# Side-chain changes in a minibinder against a Chloroflexota Hsp20 protein

The target is an Hsp20/alpha crystallin family protein from Chloroflexota, a member of the small heat shock proteins.

Target sequence: MSMYIKPYTRYHNHPVYRWNNVETDVHVPLDVIVEDDAYVIEMIVPGLEPDEVEIEIVEKTIIVQGEFKAADEDVTFLRKERPTGKFRRVIRLPKSLDMEKSEASLRKGILSLRVPVAEEALPKTIKIKTK

The binder is a helical protein of 75 residues.

Starting sequence: PPRKLSYYELINILDDFMYIEYKYKGKKEKYDVIYSFFKSLYEKGYMEQILEFIKQNNLDEEHYDIFLKFYKLFQ

This is the structural model for those sequences.
């Protein structure tokens, strides 16, 4: 059965996400490591302090965002190669996550976030009952 | 012809899609906003590059499944 979805019709200025300037966000590399009962995210965030990174964990989604601040306006660059600006990574994982037991640390420019799988999403034997 | 998106530009687009999907979860305008996002990708000619990127990057992430679900819904 096909779902028919009508286009919206009245909004010329509906808040359309404008993405054609994709170069404004800084790309932050990350790895997702799978453990038996958790996911470990490692992100490269050189120069950031822990209070400069925002982490949100809800259900199966992890959102990490922050900003690499530009130099003061008085600085003259002979060369500027370090990326500056905002970043946001959105990681959706196969299993529900336990935010309460999650741990984060920032050491030597690497953010390490360990997010346990929610207890109800861990593997277990499900038995079919006959009453 | 549409410009070729870099690897990082493709990742940023997919991250932005997943942020929108998350932000509008449970809201009645979710489908309209995502439809507008997809319409913009079609109009810029980026949709085929994103689909090819997803095909070529066989990762165990739900991002691609959710994106493909909405792609099929709007066909």
């Amino acid at each position: 059965m096909s779902m028919y979805i009508k286009p919206y019709t009245r909004y010329h200025n509906h808040p359309v996400y404008r993405w054609n300037n994709v170069e404004t966000d800084v790309h932050v590399p990350l790895d997702v490591i799978v453990e038996d009962d958790a996911y470990v995210i490692e992100m490269i965030v050189p120069g950031l302090e822990p209070d400069e990174v925002e982490i949100e964990i809800v259900e199966k989604t992890i959102i990490v965002q922050g900003e690499f601040k530009a130099a003061d306006e008085d600085v003259t660059f002979l060369r500027k190669e370090r990326p500056t600006g905002k970043f946001r990574r959105v990681i959706r994982l196969p299993k529900s996550l336990d935010m309460e037991k999650s741990e984060a640390s920032l050491r030597k420019g690497i953010l390490s976030l360990r997010v346990p799988v929610a207890e109800e999403a861990l593997p277990k034997t499900i038995k079919i009952k006959t009453k | 012809p549409p410009r070729k998106l870099s690897y990082y530009e493709l990742i940023n687009i997919l991250d932005d899609f997943m942020y929108i999907e998350y932000k509008y979860k449970g809201k009645k305008e979710k489908y309209d906003v995502i439809y507008s996002f997809f319409k913009s990708l079609y109009e810029k000619g980026y949709m085929e590059q994103i689909l090819e990127f997803i095909k070529q990057n066989n990762l165990d992430e739900e991002h691609y499944d959710i994106f493909l679900k909405f792609y099929k819904l709007f066909q």

The site on the target combines strand residues, including V58, I63 and R88 to V90, with a loop containing Y17, R18 and W19. Initially the binder's first helix lies against the strands and its second meets the loop. All structures and binding outcomes here are computed, and none has been tested experimentally. Each round alters the best design so far, called the reference.

## 1. Binder change S40->D

When introduced into this binder, S40->D is predicted to improve binding. Serine in helix 2 touches target W19; aspartate keeps that contact and adds a hydrogen bond to target Y17. As the pose shifts, binder D16 also forms a salt bridge with target R18, so the benefit may be partly indirect. This variant becomes the reference.

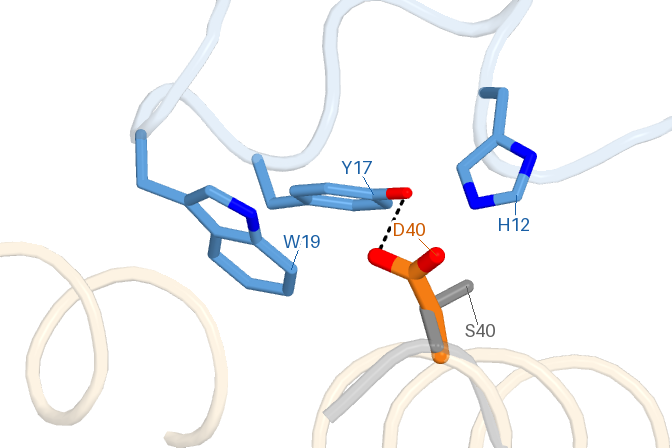
S40->D near target H12, Y17 and W19, with the old binder laid onto the new pose, the old side chain gray, the new one orange and target residues blue. Here and below, any dashes link polar atoms that lie close in one sampled model; the text goes by what most predictions agree on, which may be fewer bonds.

## 2. Binder change F37->Y

Relative to the reference, F37->Y makes the predicted interaction far weaker. Phenylalanine in helix 2 rests against target Y17, whereas the variant cannot be placed reliably. The added hydroxyl may be hard to accommodate, and the change is discarded.

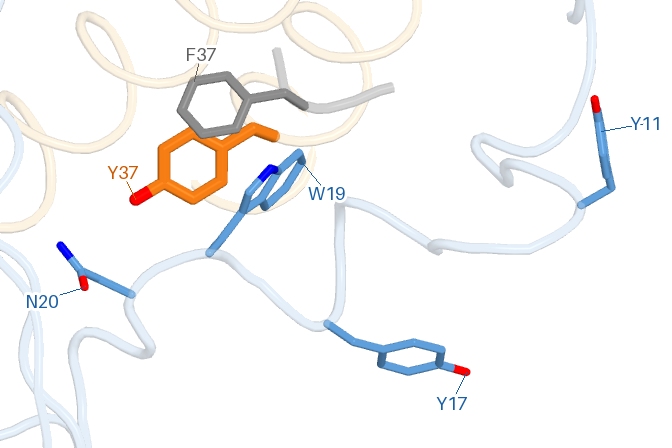
F37->Y with target Y11, Y17, W19 and N20.

## 3. Binder change Y19->E

In this model, Y19->E appears to leave the binder much worse at binding. The helix 1 tyrosine covers target I63, R88 and V90; with glutamate, no dependable pose emerges. A carboxylate presumably cannot replace a ring on this largely nonpolar patch, so tyrosine stays.

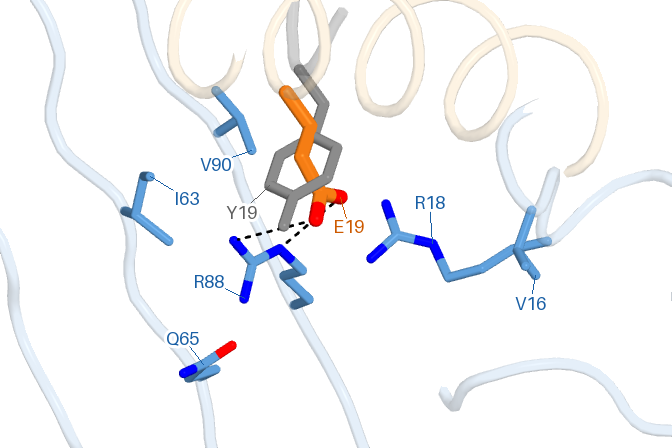
Y19->E with target V16, R18, I63, Q65, R88 and V90.

## 4. Binder change D15->F

It would seem that D15->F leaves predicted affinity far lower. Aspartate in helix 1 forms salt bridges with target R18 and R89 and touches target V90. Phenylalanine offers these arginines no negative charge, which may explain why the pose becomes uncertain. The change is dropped.

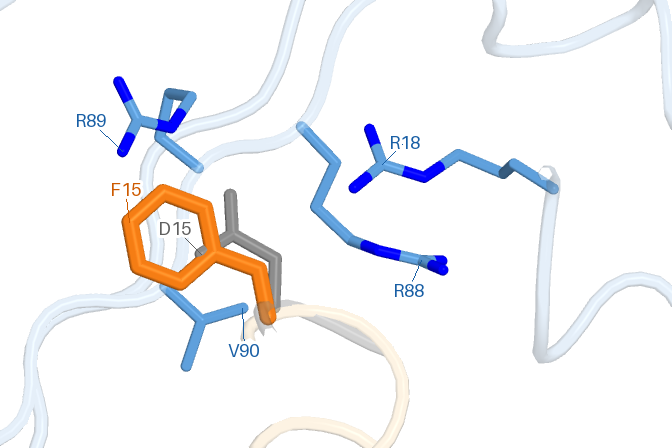
D15->F with target R18, R88, R89 and V90, the variant laid onto the earlier design's pose.

## 5. Binder changes K4->E + Y22->V

Introduced together, K4->E + Y22->V improve predicted binding. Binder loop position 4 has no steady target contact before or after. In helix 1, valine gives up tyrosine's hydrogen bond to target E56 and its contact with target I63, sitting against target V58 and T61. Binder K23 now pairs with target E56. Neither change is isolated, and both enter the reference.

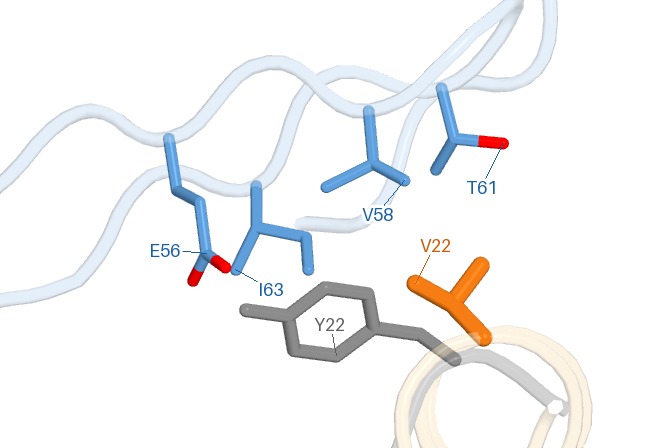
Y22->V with target E56, V58, T61 and I63.

## 6. Binder change K44->M

Compared with the reference, K44->M makes the modelled interaction neither stronger nor weaker. Both side chains lie against target W19 from helix 2, suggesting that this contact needs the aliphatic chain more than the charge. Lysine is retained.

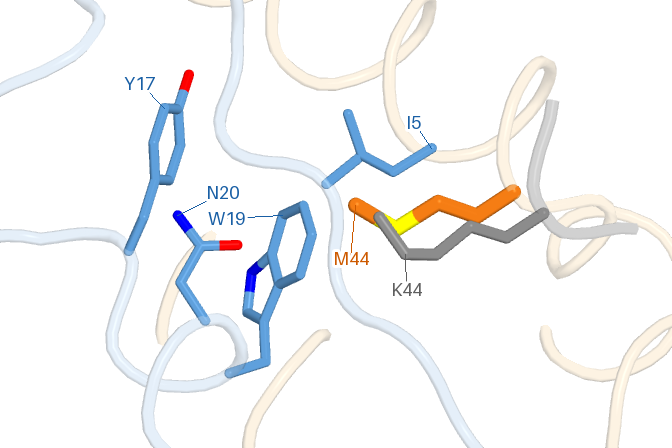
K44->M with target I5, Y17, W19 and N20.

## 7. Binder changes E21->P + K23->A

In this model, E21->P + K23->A appear to leave the binder worse at binding. Position 21 loses a marginal contact with target R92, while position 23 trades its salt bridge with target E56 for a glancing contact with target H12. Proline may also strain helix 1. The effects cannot be separated, and neither change is kept.

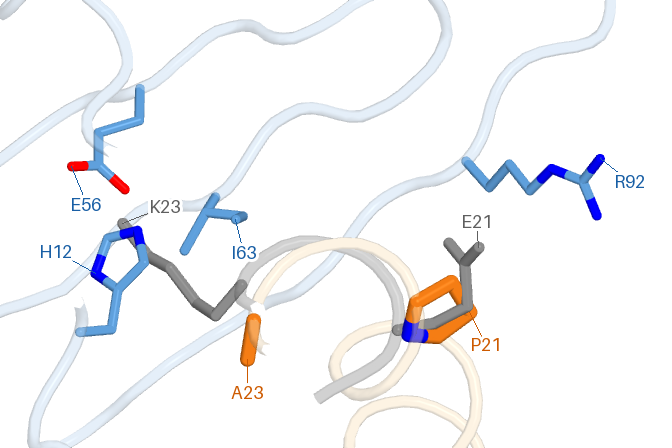
E21->P + K23->A with target H12, E56, I63 and R92.

## 8. Binder change D15->Q

D15->Q would seem to lower predicted affinity. Glutamine still touches target V90 and hydrogen-bonds to its backbone, but loses aspartate's salt bridge with target R89. As with phenylalanine, the missing charge is a plausible cause. The reference stands.

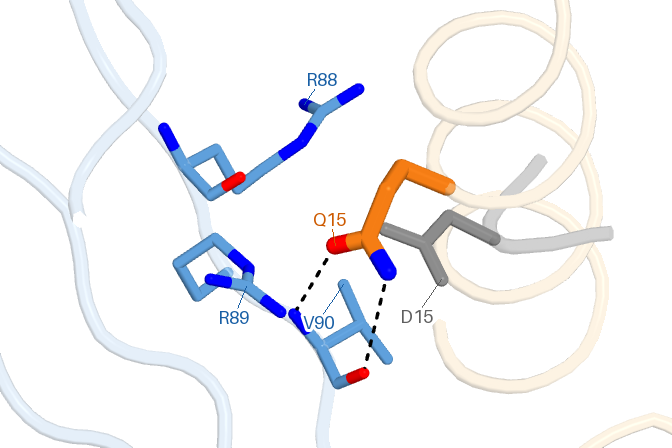
D15->Q with target R88, R89 and V90.

## 9. Binder change E62->W

When introduced into the binder, E62->W is expected to improve binding. The loop glutamate only grazes target P94, whereas tryptophan spreads across target R92, L93 and P94 and makes a backbone hydrogen bond to that arginine. Binder D65 and I66 also engage target R92, although binder H63 loses its contacts nearby. The broad ring probably buries previously unused surface, and it is carried forward.

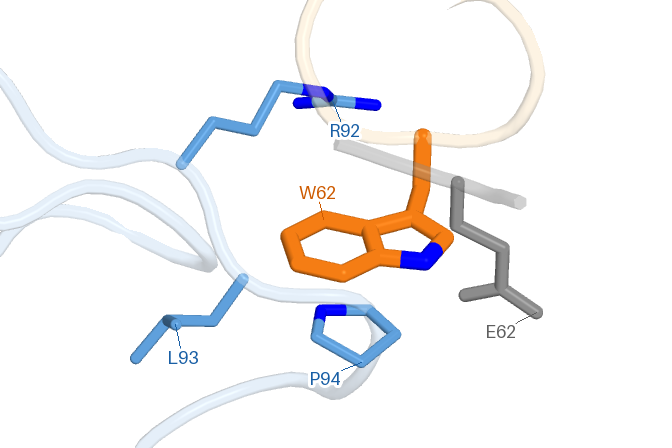
E62->W with target R92, L93 and P94.

## 10. Binder changes D15->E + Y46->S

Relative to the reference, D15->E + Y46->S make the predicted interaction far weaker. Beforehand, binder D15 pairs with target R89 and touches target V90, and binder Y46 in helix 3 leans on target W19. The variant has no reliable pose, and this round alone cannot assign the loss to either change. The pair is discarded.

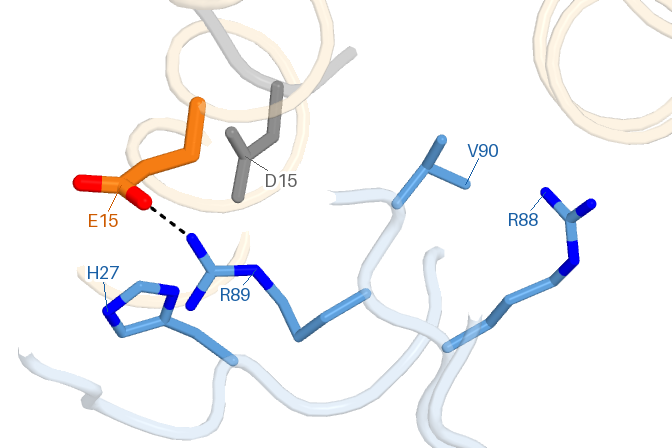
D15->E with target H27, R88, R89 and V90.

## 11. Binder change K25->F

In this model, K25->F appears to leave the binder worse at binding. The loop lysine forms a salt bridge with target E59, and phenylalanine finds no lasting contact to replace it. Charge pairing seems useful here, and lysine stays.

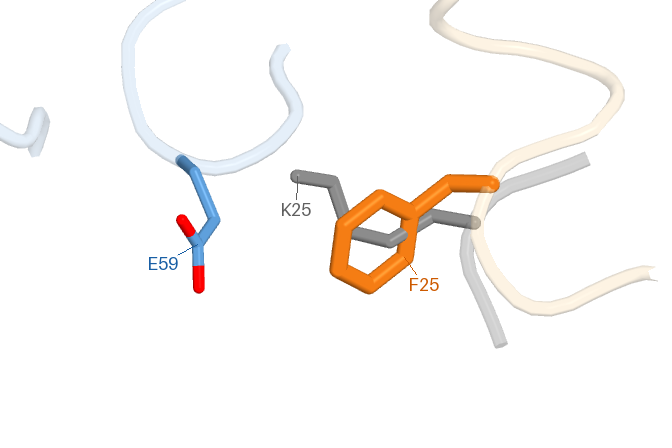
K25->F with target E59.

## 12. Binder change L41->A

It would seem that L41->A leaves predicted affinity lower. Alanine in helix 2 still reaches target W19, but offers less nonpolar surface than leucine. In the shifted pose, binder W62 also loses target L93 and its hydrogen bond to target R92. The change is not kept.

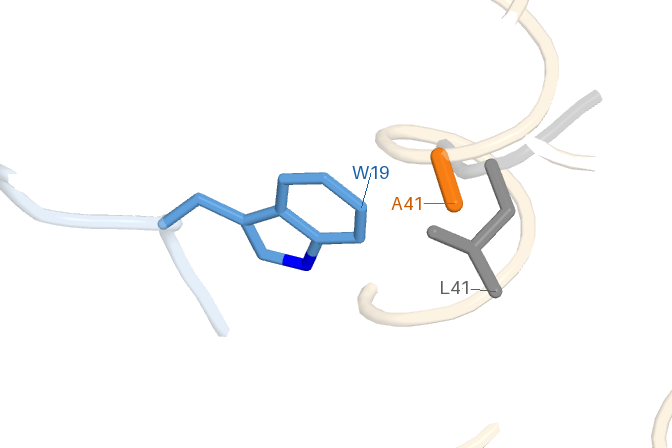
L41->A with target W19.

## 13. Binder change Y19->W

In this binder, Y19->W is predicted to impair binding. Tryptophan keeps tyrosine's contacts with target I63 and R88 but loses target V90, suggesting that the larger ring fits the patch less well. Tyrosine remains.

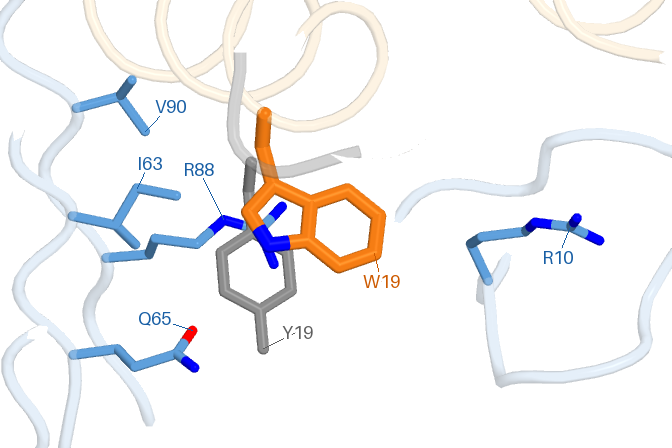
Y19->W with target R10, I63, Q65, R88 and V90.

## 14. Binder change D15->E

Relative to the reference, D15->E makes the predicted interaction stronger. Glutamate preserves aspartate's contacts with target R89 and V90, adding a salt bridge with target R18 and a hydrogen bond to the backbone of target V90. It seems to combine glutamine's reach with aspartate's charge, and it joins the reference. The loss in round 10 therefore points to Y46->S, at least alongside this glutamate.

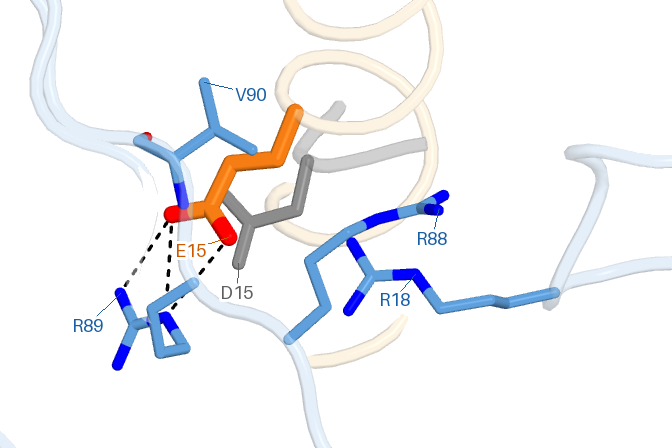
D15->E with target R18, R88, R89 and V90.

## 15. Binder change Y19->H

In this model, Y19->H appears to leave the binder worse at binding. Histidine touches target I63 and R88 and hydrogen-bonds to the latter but, like tryptophan, misses target V90. Binder K23 and W62 also lose contacts. Tyrosine's size and shape seem the best match tried, so it is retained.

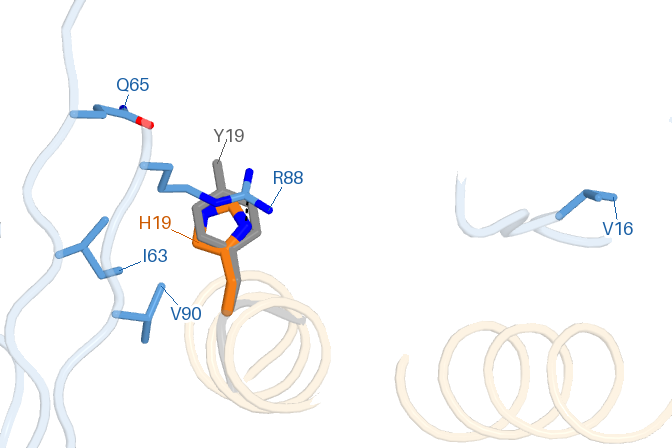
Y19->H with target V16, I63, Q65, R88 and V90.

## 16. Binder change F37->L

F37->L would seem to leave predicted affinity about where it was. Leucine gives up the contact with target Y17 and only brushes target W19. The ring thus appears dispensable, and tyrosine's earlier penalty more likely reflects its hydroxyl. The reference is unchanged.

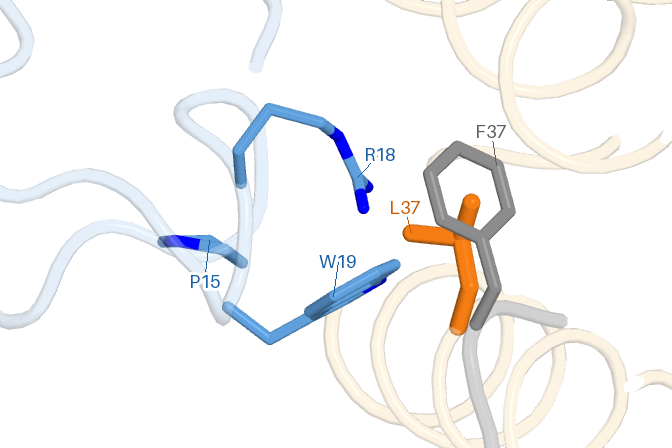
F37->L with target P15, R18 and W19, the old binder laid onto the new pose.

## 17. Binder change L41->M

When introduced into the binder, L41->M impairs predicted binding. Methionine still meets target W19, so the local contact does not explain the loss. Binder W62 leaves target L93 and P94, and binder D65 loses its salt bridge with target R92. Since alanine also disturbs binder W62, leucine may help to set the overall pose, and it stays.

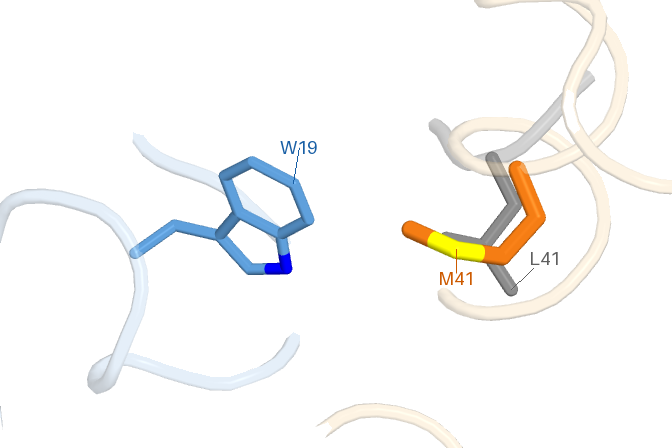
L41->M with target W19.

## The resulting design and what the target favors

The best design comes from round 14 and carries K4->E + D15->E + Y22->V + S40->D + E62->W. Its interface is modelled with confidence, and its predicted binding is far better than that of the starting design.

Final sequence: PPRELSYYELINILEDFMYIEVKYKGKKEKYDVIYSFFKDLYEKGYMEQILEFIKQNNLDEWHYDIFLKFYKLFQ

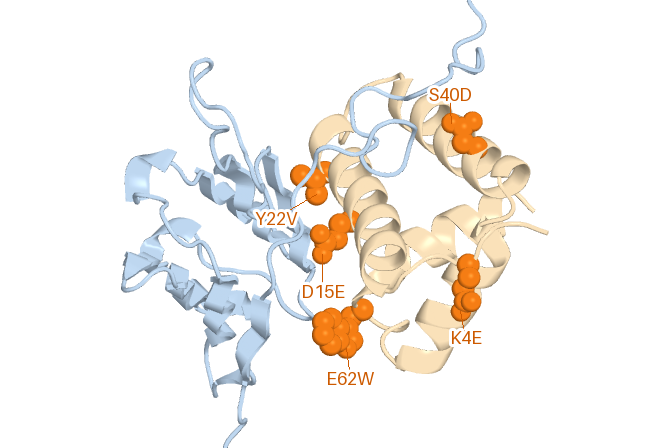
The whole final complex, with the target pale blue, the binder pale orange and side chains that differ from the start as orange spheres.

The predictions favor a binder that matches the target's charges around a closely fitted nonpolar center. Binder E15 and D16 supply acids for target R18, R88 and R89, while binder K23 and K25 pair with target E56 and E59. Between them, binder Y19 covers target I63, R88 and V90, and binder V22, adopted as part of a pair, meets target V58, T61 and I63.

On one flank, the predictions favor tryptophan at binder position 62, across target R92 to P94. On the other, they favor binder L41 and probably Y46 against target W19. Aspartate helps at binder position 40, although its direct contacts do not persist in the final model. Methionine is tolerated at binder position 44, as is leucine at 37.

The binder changes to avoid, according to these predictions, are loss of charge at 15 or 25, glutamate, histidine or tryptophan at 19, tyrosine at 37, alanine or methionine at 41, the pair E21->P + K23->A, and probably serine at 46.